Biochemist: The target is mitochondrial glycine cleavage system H protein 2 from Pentapetalae.

Target sequence: MACRLFWASRVASHLRISVAQRGFSSVVLKDLKYADSHEWVKIDGNKATFGITDHAQDHLGDVVYVELPDVGHSVSQGKSFGAVESVKATSDINSPVSGKVVEVNEELTESPGLVNSSPYEQGWIIKVELSDAGEAEKLMDSDKYSKFCEEEDAKH

Starting minibinder: SEMERRVRRLRKVMEITERQLIALARRNGKSTAEIRERFAALFADHGAFQARVPGMSPREADRALDEFRARLVALYEELLAKVQ

Predicted starting complex, target first:
Amino acid sequence: MACRLFWASRVASHLRISVAQRGFSSVVLKDLKYADSHEWVKIDGNKATFGITDHAQDHLGDVVYVELPDVGHSVSQGKSFGAVESVKATSDINSPVSGKVVEVNEELTESPGLVNSSPYEQGWIIKVELSDAGEAEKLMDSDKYSKFCEEEDAKH
Amino acid sequence: SEMERRVRRLRKVMEITERQLIALARRNGKSTAEIRERFAALFADHGAFQARVPGMSPREADRALDEFRARLVALYEELLAKVQ
């Protein structure tokens, strides 16, 4: 909770300039689920892939480092497993679902900017084997997440 | 601890930032000496900060970490302007 507040406050103060803000709309994909801490998840059977959203990367700025977990590490819904760092800000990555890490995106070690340029494709962060398939029902669909982002941005 | 992990992550960001500025300075035919000197001082200050963290409350450490990040940002923006 404190990390999410920190992230939103710091990112919003640094990344939003008045001239350009109306020309930007963050991309939200229809077939994903979303956490209110700005992670996306794509579920495929008993496996899930996740990363941070286009909204999150835009508010964070140019990513220079991604803290990745080890394969075999267990993640829990709503708990931090890593972090995304720009020069200006840090954001914890909270897991949108519980499971065991089966793959990490090692390209992010050398090319962390993929989180900015391709948040939903090349910028994925980890893949997990789900331990509780019902947890996805607690996440937002694309329509709810879009509305959530509009409301969050309006408060700033 | 979580705070110690955040402090270590900041050091990694500092290392990468210096490397990027040095690379840019070299591409643009600019001196790297000030970059190296200013970051050496920042790394020393980070080490002193890291040593103090166990004696801080979580709120104090959080505030101090934010202030340290602001110093990094200001330094980065200053040096970037010189080497572009």

Structural biologist: All the structures and binding effects we discuss are computed predictions rather than measurements.

Biochemist: The first round is Gln20Tyr, in the binder's first helix, where the glutamine only grazes target Val64. How would you describe its impact on binding?

Structural biologist: Strongly negative, by prediction. The variant has no reliable pose on the target, so the starting design remains the parent sequence. The aromatic ring may be too bulky for this edge of the interface.

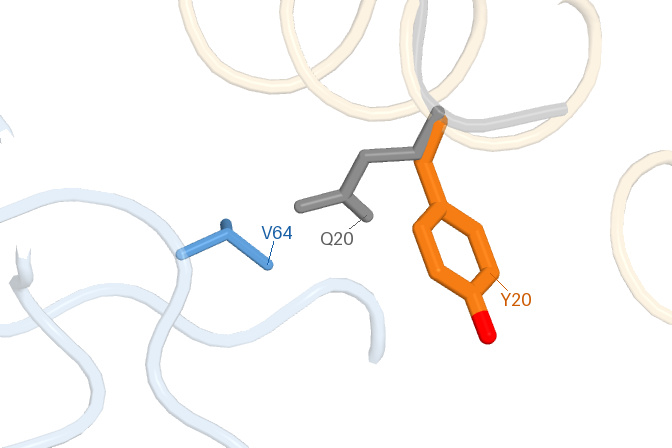
Gln20Tyr overlaid on the parent pose near target Val64, with the old side chain gray, the new one orange and target residues blue. Only one of the repeated predictions is pictured each time, with dashes for its possible hydrogen bonds; the discussion ignores those that don't recur across predictions.

Biochemist: Binder Arg9, in helix 1, lies against target Tyr65, Glu67, Ala83 and Glu85 and forms salt bridges with Glu67, Glu85 and Asp92. Does Arg9Thr make a better or a worse binder?

Structural biologist: A far worse one is predicted, with no convincing placement. Threonine is short and neutral, so it presumably cannot span that acidic cluster.

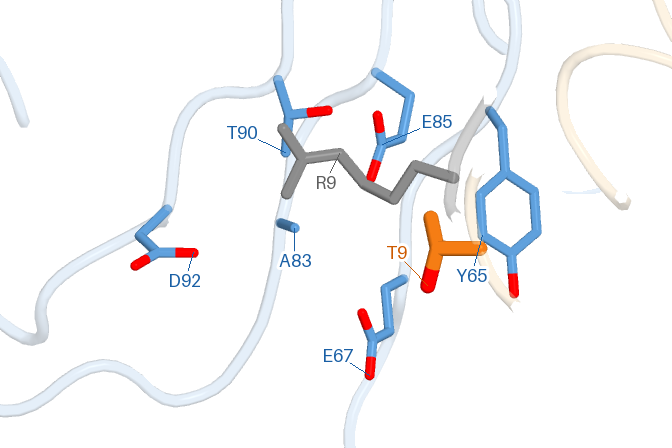
Arg9Thr with target Tyr65, Glu67, Ala83, Glu85, Thr90 and Asp92.

Biochemist: One turn along, binder Val13 rests on target Val64 and Glu85. How's binding affected by Val13His?

Structural biologist: Very negatively, in the model, and no clear binding mode emerges. A larger, polar ring probably fits poorly where valine meets valine.

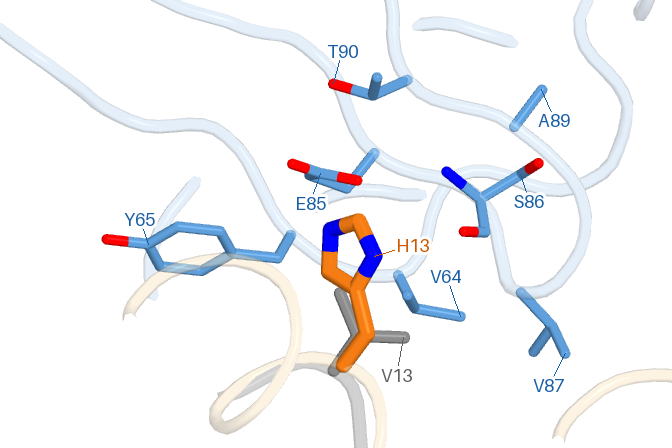
Val13His overlaid on the parent pose, with target Val64, Tyr65, Glu85 and Val87 among its neighbours.

Biochemist: In helix 3, binder Val73 contacts target Val87 and Lys88. Tell me if Val73Ile compromises binding.

Structural biologist: Yes, predicted binding is severely compromised, and the pose becomes uncertain. Isoleucine adds just one carbon, which suggests there is little spare room against this target loop.

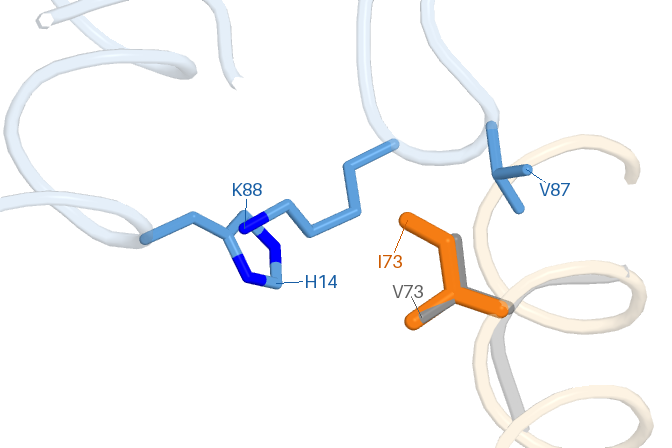
Val73Ile overlaid on the parent pose, with target His14, Val87 and Lys88.

Biochemist: Binder Arg5, in helix 1, forms a salt bridge with target Glu67. Tell me what Arg5Lys does to affinity.

Structural biologist: It lowers predicted affinity and leaves no dependable pose. Lysine keeps the positive charge, so arginine's reach or its flat, hydrogen-bonding guanidinium group may matter too.

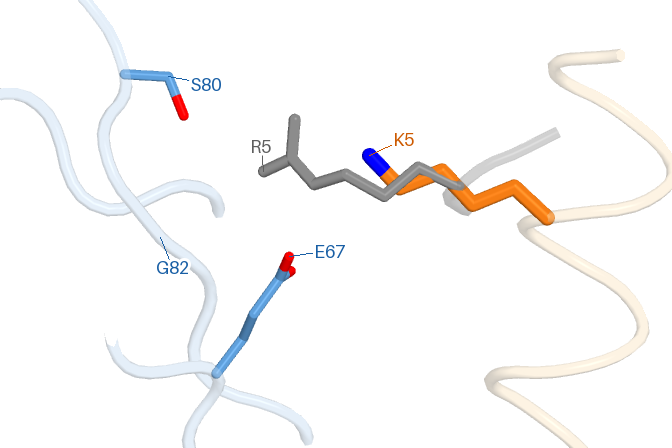
Arg5Lys with target Glu67, Ser80 and Gly82.

Biochemist: Binder Glu2, at the start of helix 1, sits near another negative charge, target Asp92. Evaluate the effect of Glu2Tyr on affinity.

Structural biologist: Predicted affinity increases greatly. Tyr2 lies against target Asp92 and hydrogen-bonds to it, so the mutation probably replaces repulsion with attraction. Binder Arg9 stops packing against target Glu85 but keeps their salt bridge. This variant becomes the parent sequence.

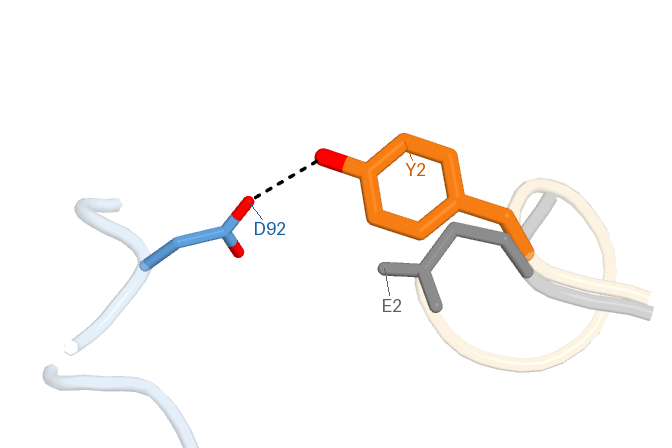
Glu2Tyr with target Asp92.

Biochemist: Binder Ala48, in helix 2, has no consistent contact with the target. How would you describe the impact of Ala48Arg?

Structural biologist: Negligible, by prediction. The arginine finds no steady partner either, suggesting that extra positive charge does little away from the interface. The mutation is not carried forward.

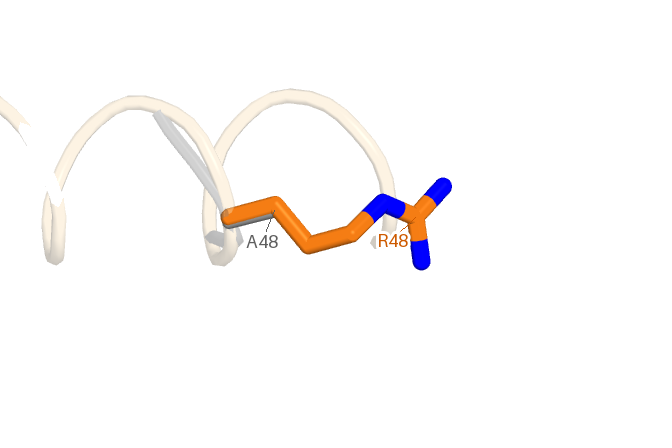
Ala48Arg, with the parent overlaid on the variant's pose and no target residue close enough to draw.

Biochemist: Binder Arg69, in helix 3, forms a salt bridge with target Glu85, hydrogen-bonds to the backbone of Ser86 and Val87, and leans on Lys88 and Ala89. Does Arg69Asn give a better or a worse binder?

Structural biologist: A much worse one, in the model, without a settled pose. Asparagine can form hydrogen bonds, but it is uncharged and probably too short to maintain that network.

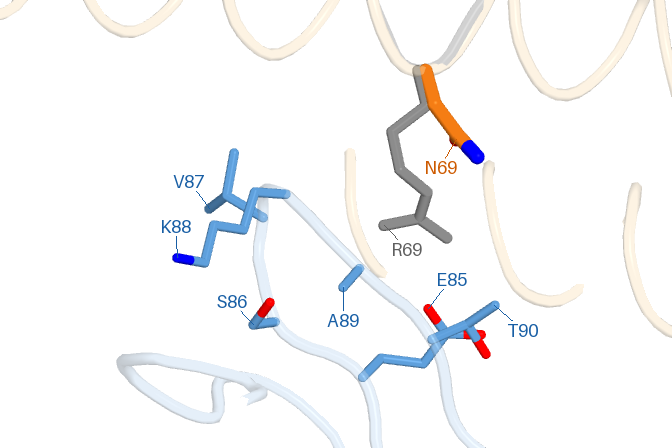
Arg69Asn overlaid on the parent pose, with target Glu85 through Thr90.

Biochemist: How's binding affected by Arg69Glu, which replaces that same partner of target Glu85 and the adjoining loop?

Structural biologist: Very negatively, the prediction says, and no credible complex forms. Glutamate would likely repel target Glu85, and its carboxylate cannot donate hydrogen bonds to backbone carbonyls.

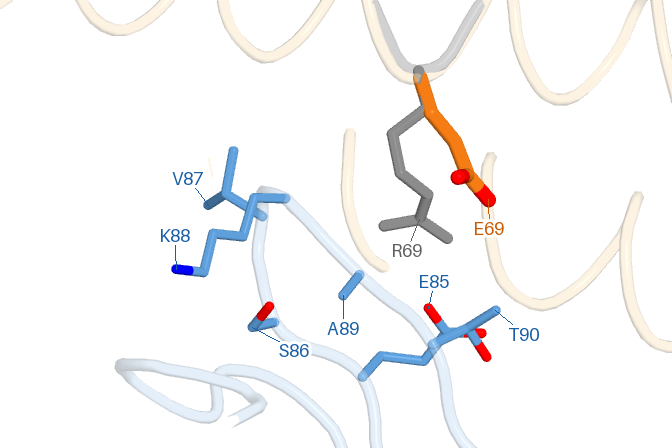
Arg69Glu overlaid on the parent pose, with target Glu85 through Thr90.

Biochemist: Binder Ala61, also in helix 3, makes no lasting target contact. Tell me if Ala61Phe compromises binding.

Structural biologist: Yes, modelled binding suffers badly, with no trustworthy pose. The contacts don't explain this, though a large ring might disturb the packing of the binder's own helices.

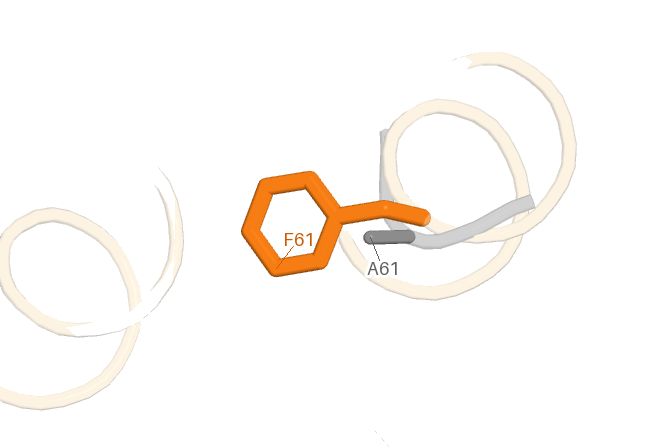
Ala61Phe overlaid on the parent pose, with no target residue close enough to draw.

Biochemist: Back to binder Val13, against target Val64 and Glu85. Tell me what Val13Met does to affinity.

Structural biologist: It sharply lowers computed affinity, and the binder cannot be placed with confidence. Methionine is hydrophobic yet also fares badly, so this spot seems to need valine's compact, branched shape.

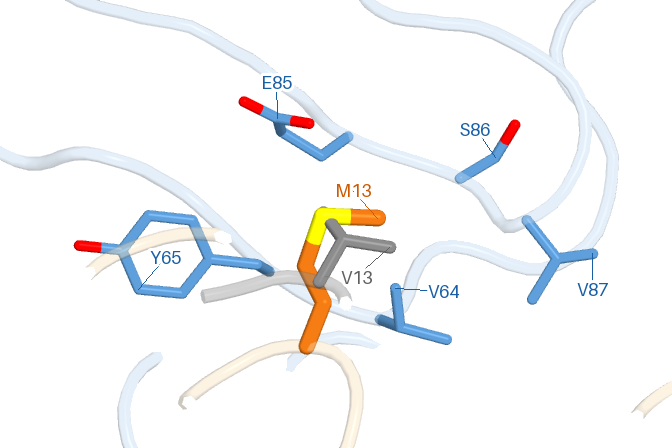
Val13Met with target Val64, Tyr65, Glu85, Ser86 and Val87.

Biochemist: Evaluate the effect on affinity of Arg5Val, at the binder arginine that pairs with target Glu67.

Structural biologist: Expected affinity decreases steeply, with no well-defined pose. Valine has neither the charge nor the length for that salt bridge, which may be why it costs more than lysine does.

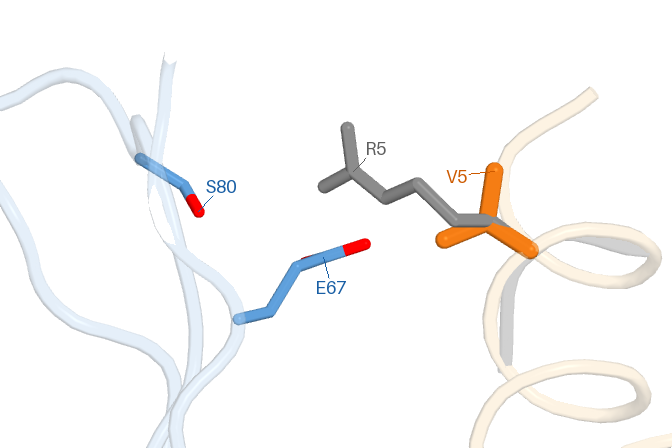
Arg5Val overlaid on the parent pose, with target Glu67 and Ser80.

Biochemist: And how would you describe the impact of Arg5Leu, at the same partner of target Glu67?

Structural biologist: Strongly negative in the prediction, again without a reliable placement. Leucine suits a helix better than valine does, so the shared problem is probably the missing salt bridge.

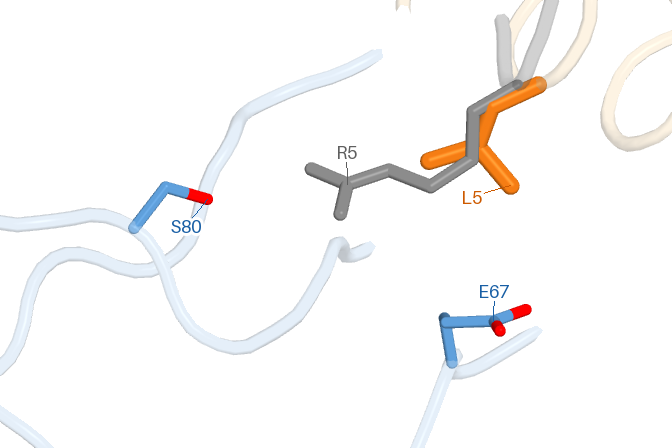
Arg5Leu with target Glu67 and Ser80.

Biochemist: Binder Lys82, near the end of helix 3, has no regular target partner. Does Lys82Arg make a better or a worse binder?

Structural biologist: Neither; predicted binding stays comparable. Arginine makes no steady contact either and preserves the charge, so the interface presumably sees little difference. The parent sequence keeps Lys82.

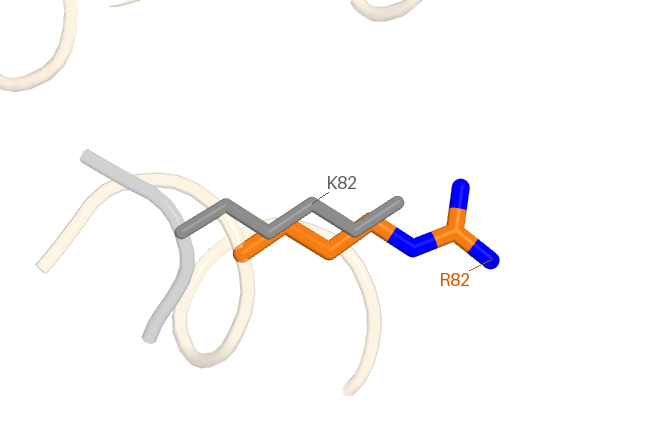
Lys82Arg, with no target residue close enough to draw.

Biochemist: Returning to binder Arg69, which holds target Glu85 and the neighbouring loop backbone, how's binding affected by Arg69Trp?

Structural biologist: Very negatively, as modelled, and the pose is unresolved. Bulk apparently cannot substitute for arginine's combination of charge, reach and hydrogen-bond donors, which asparagine and glutamate also lack.

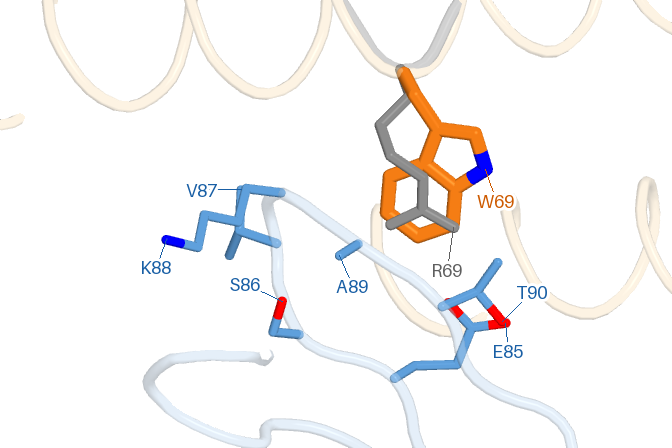
Arg69Trp overlaid on the parent pose, with target Glu85 through Thr90.

Biochemist: In the parent sequence, binder Arg9 rests on target Tyr65, Glu67 and Ala83, with salt bridges to Glu67, Glu85 and Asp92. Tell me if Arg9His compromises binding.

Structural biologist: Yes, predicted binding is heavily compromised. His9 touches target Tyr65, Glu67 and Glu85 and hydrogen-bonds to both glutamates, but the salt bridges from this position are gone. Target Asp92 gains a salt bridge with binder Arg5 and loses its hydrogen bond with binder Tyr2. As with threonine, a shorter, largely neutral side chain seems inadequate for this acidic patch.

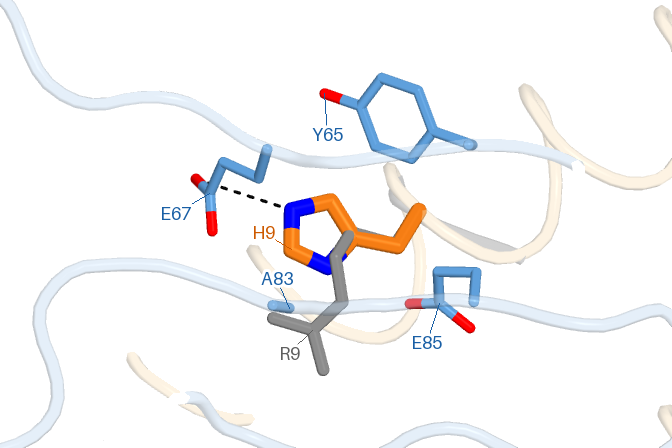
Arg9His, with the parent overlaid on the variant's pose, beside target Tyr65, Glu67, Ala83 and Glu85.

Biochemist: Binder Tyr76, in helix 3, sits against target Val87. Tell me what Tyr76His does to affinity.

Structural biologist: It raises predicted affinity. His76 sits against the same valine, so the contacts offer no clear reason; perhaps the smaller ring fits more easily beside the loop. The mutation joins Glu2Tyr in the parent sequence.

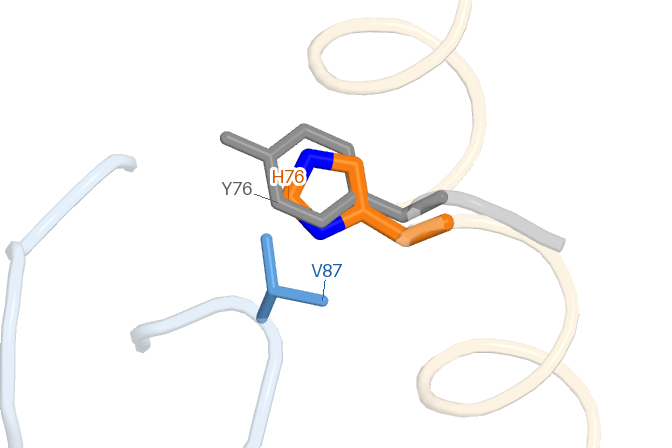
Tyr76His with target Val87.

Biochemist: Binder Val7, in helix 1, has no persistent target contact. Evaluate the effect of Val7Ala on affinity.

Structural biologist: Computed affinity increases, and the mutation is kept. Ala7 has no steady contact either, so the interface doesn't explain the gain. Alanine favors helices more than valine does and might stabilize the segment carrying binder Tyr2, Arg5 and Arg9.

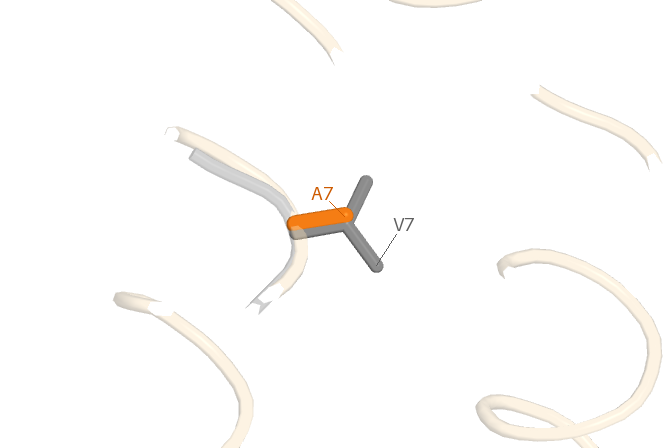
Val7Ala, with no target residue close enough to draw.

Biochemist: Which design comes out best overall?

Structural biologist: The one combining Glu2Tyr, Val7Ala and Tyr76His. It is predicted to bind far better than the starting design, with a confidently modelled interface.

Its sequence is: SYMERRARRLRKVMEITERQLIALARRNGKSTAEIRERFAALFADHGAFQARVPGMSPREADRALDEFRARLVALHEELLAKVQ

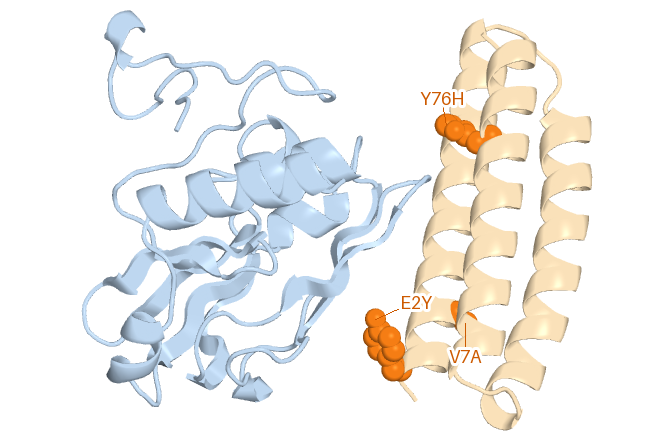
The whole final complex, with the target pale blue, the binder pale orange and the side chains from Glu2Tyr, Val7Ala and Tyr76His as orange spheres.

Biochemist: So what does this target want from a binder?

Structural biologist: The predictions favor arginines facing the acidic residues on its strands. Binder Arg5 pairs with target Glu67, binder Arg9 spans target Glu67, Glu85 and Asp92, and binder Arg69 links target Glu85 to the backbone of the adjoining loop. Every replacement tried at those positions weakens predicted binding, even lysine at position 5. Beside target Asp92, binder position 2 does better with tyrosine, a neutral hydrogen-bond donor, than with glutamate.

They also favor compact side chains at the hydrophobic contacts, with binder Val13 on target Val64 and binder Val73 on target Val87, where binder position 76 also prefers histidine to tyrosine. Binder Lys12 and Ile16 cover target Tyr65, and binder Leu72 adds to the contact with target Val87, though no round tests those positions.

The changes to avoid, on these predictions, are removing the interface arginines, placing an acid near the target's acids, and adding bulk at binder positions 13, 20 or 73. Residues outside the interface can matter as well: the mutations at binder positions 48 and 82 change little, but alanine is favored over valine at 7 and over phenylalanine at 61.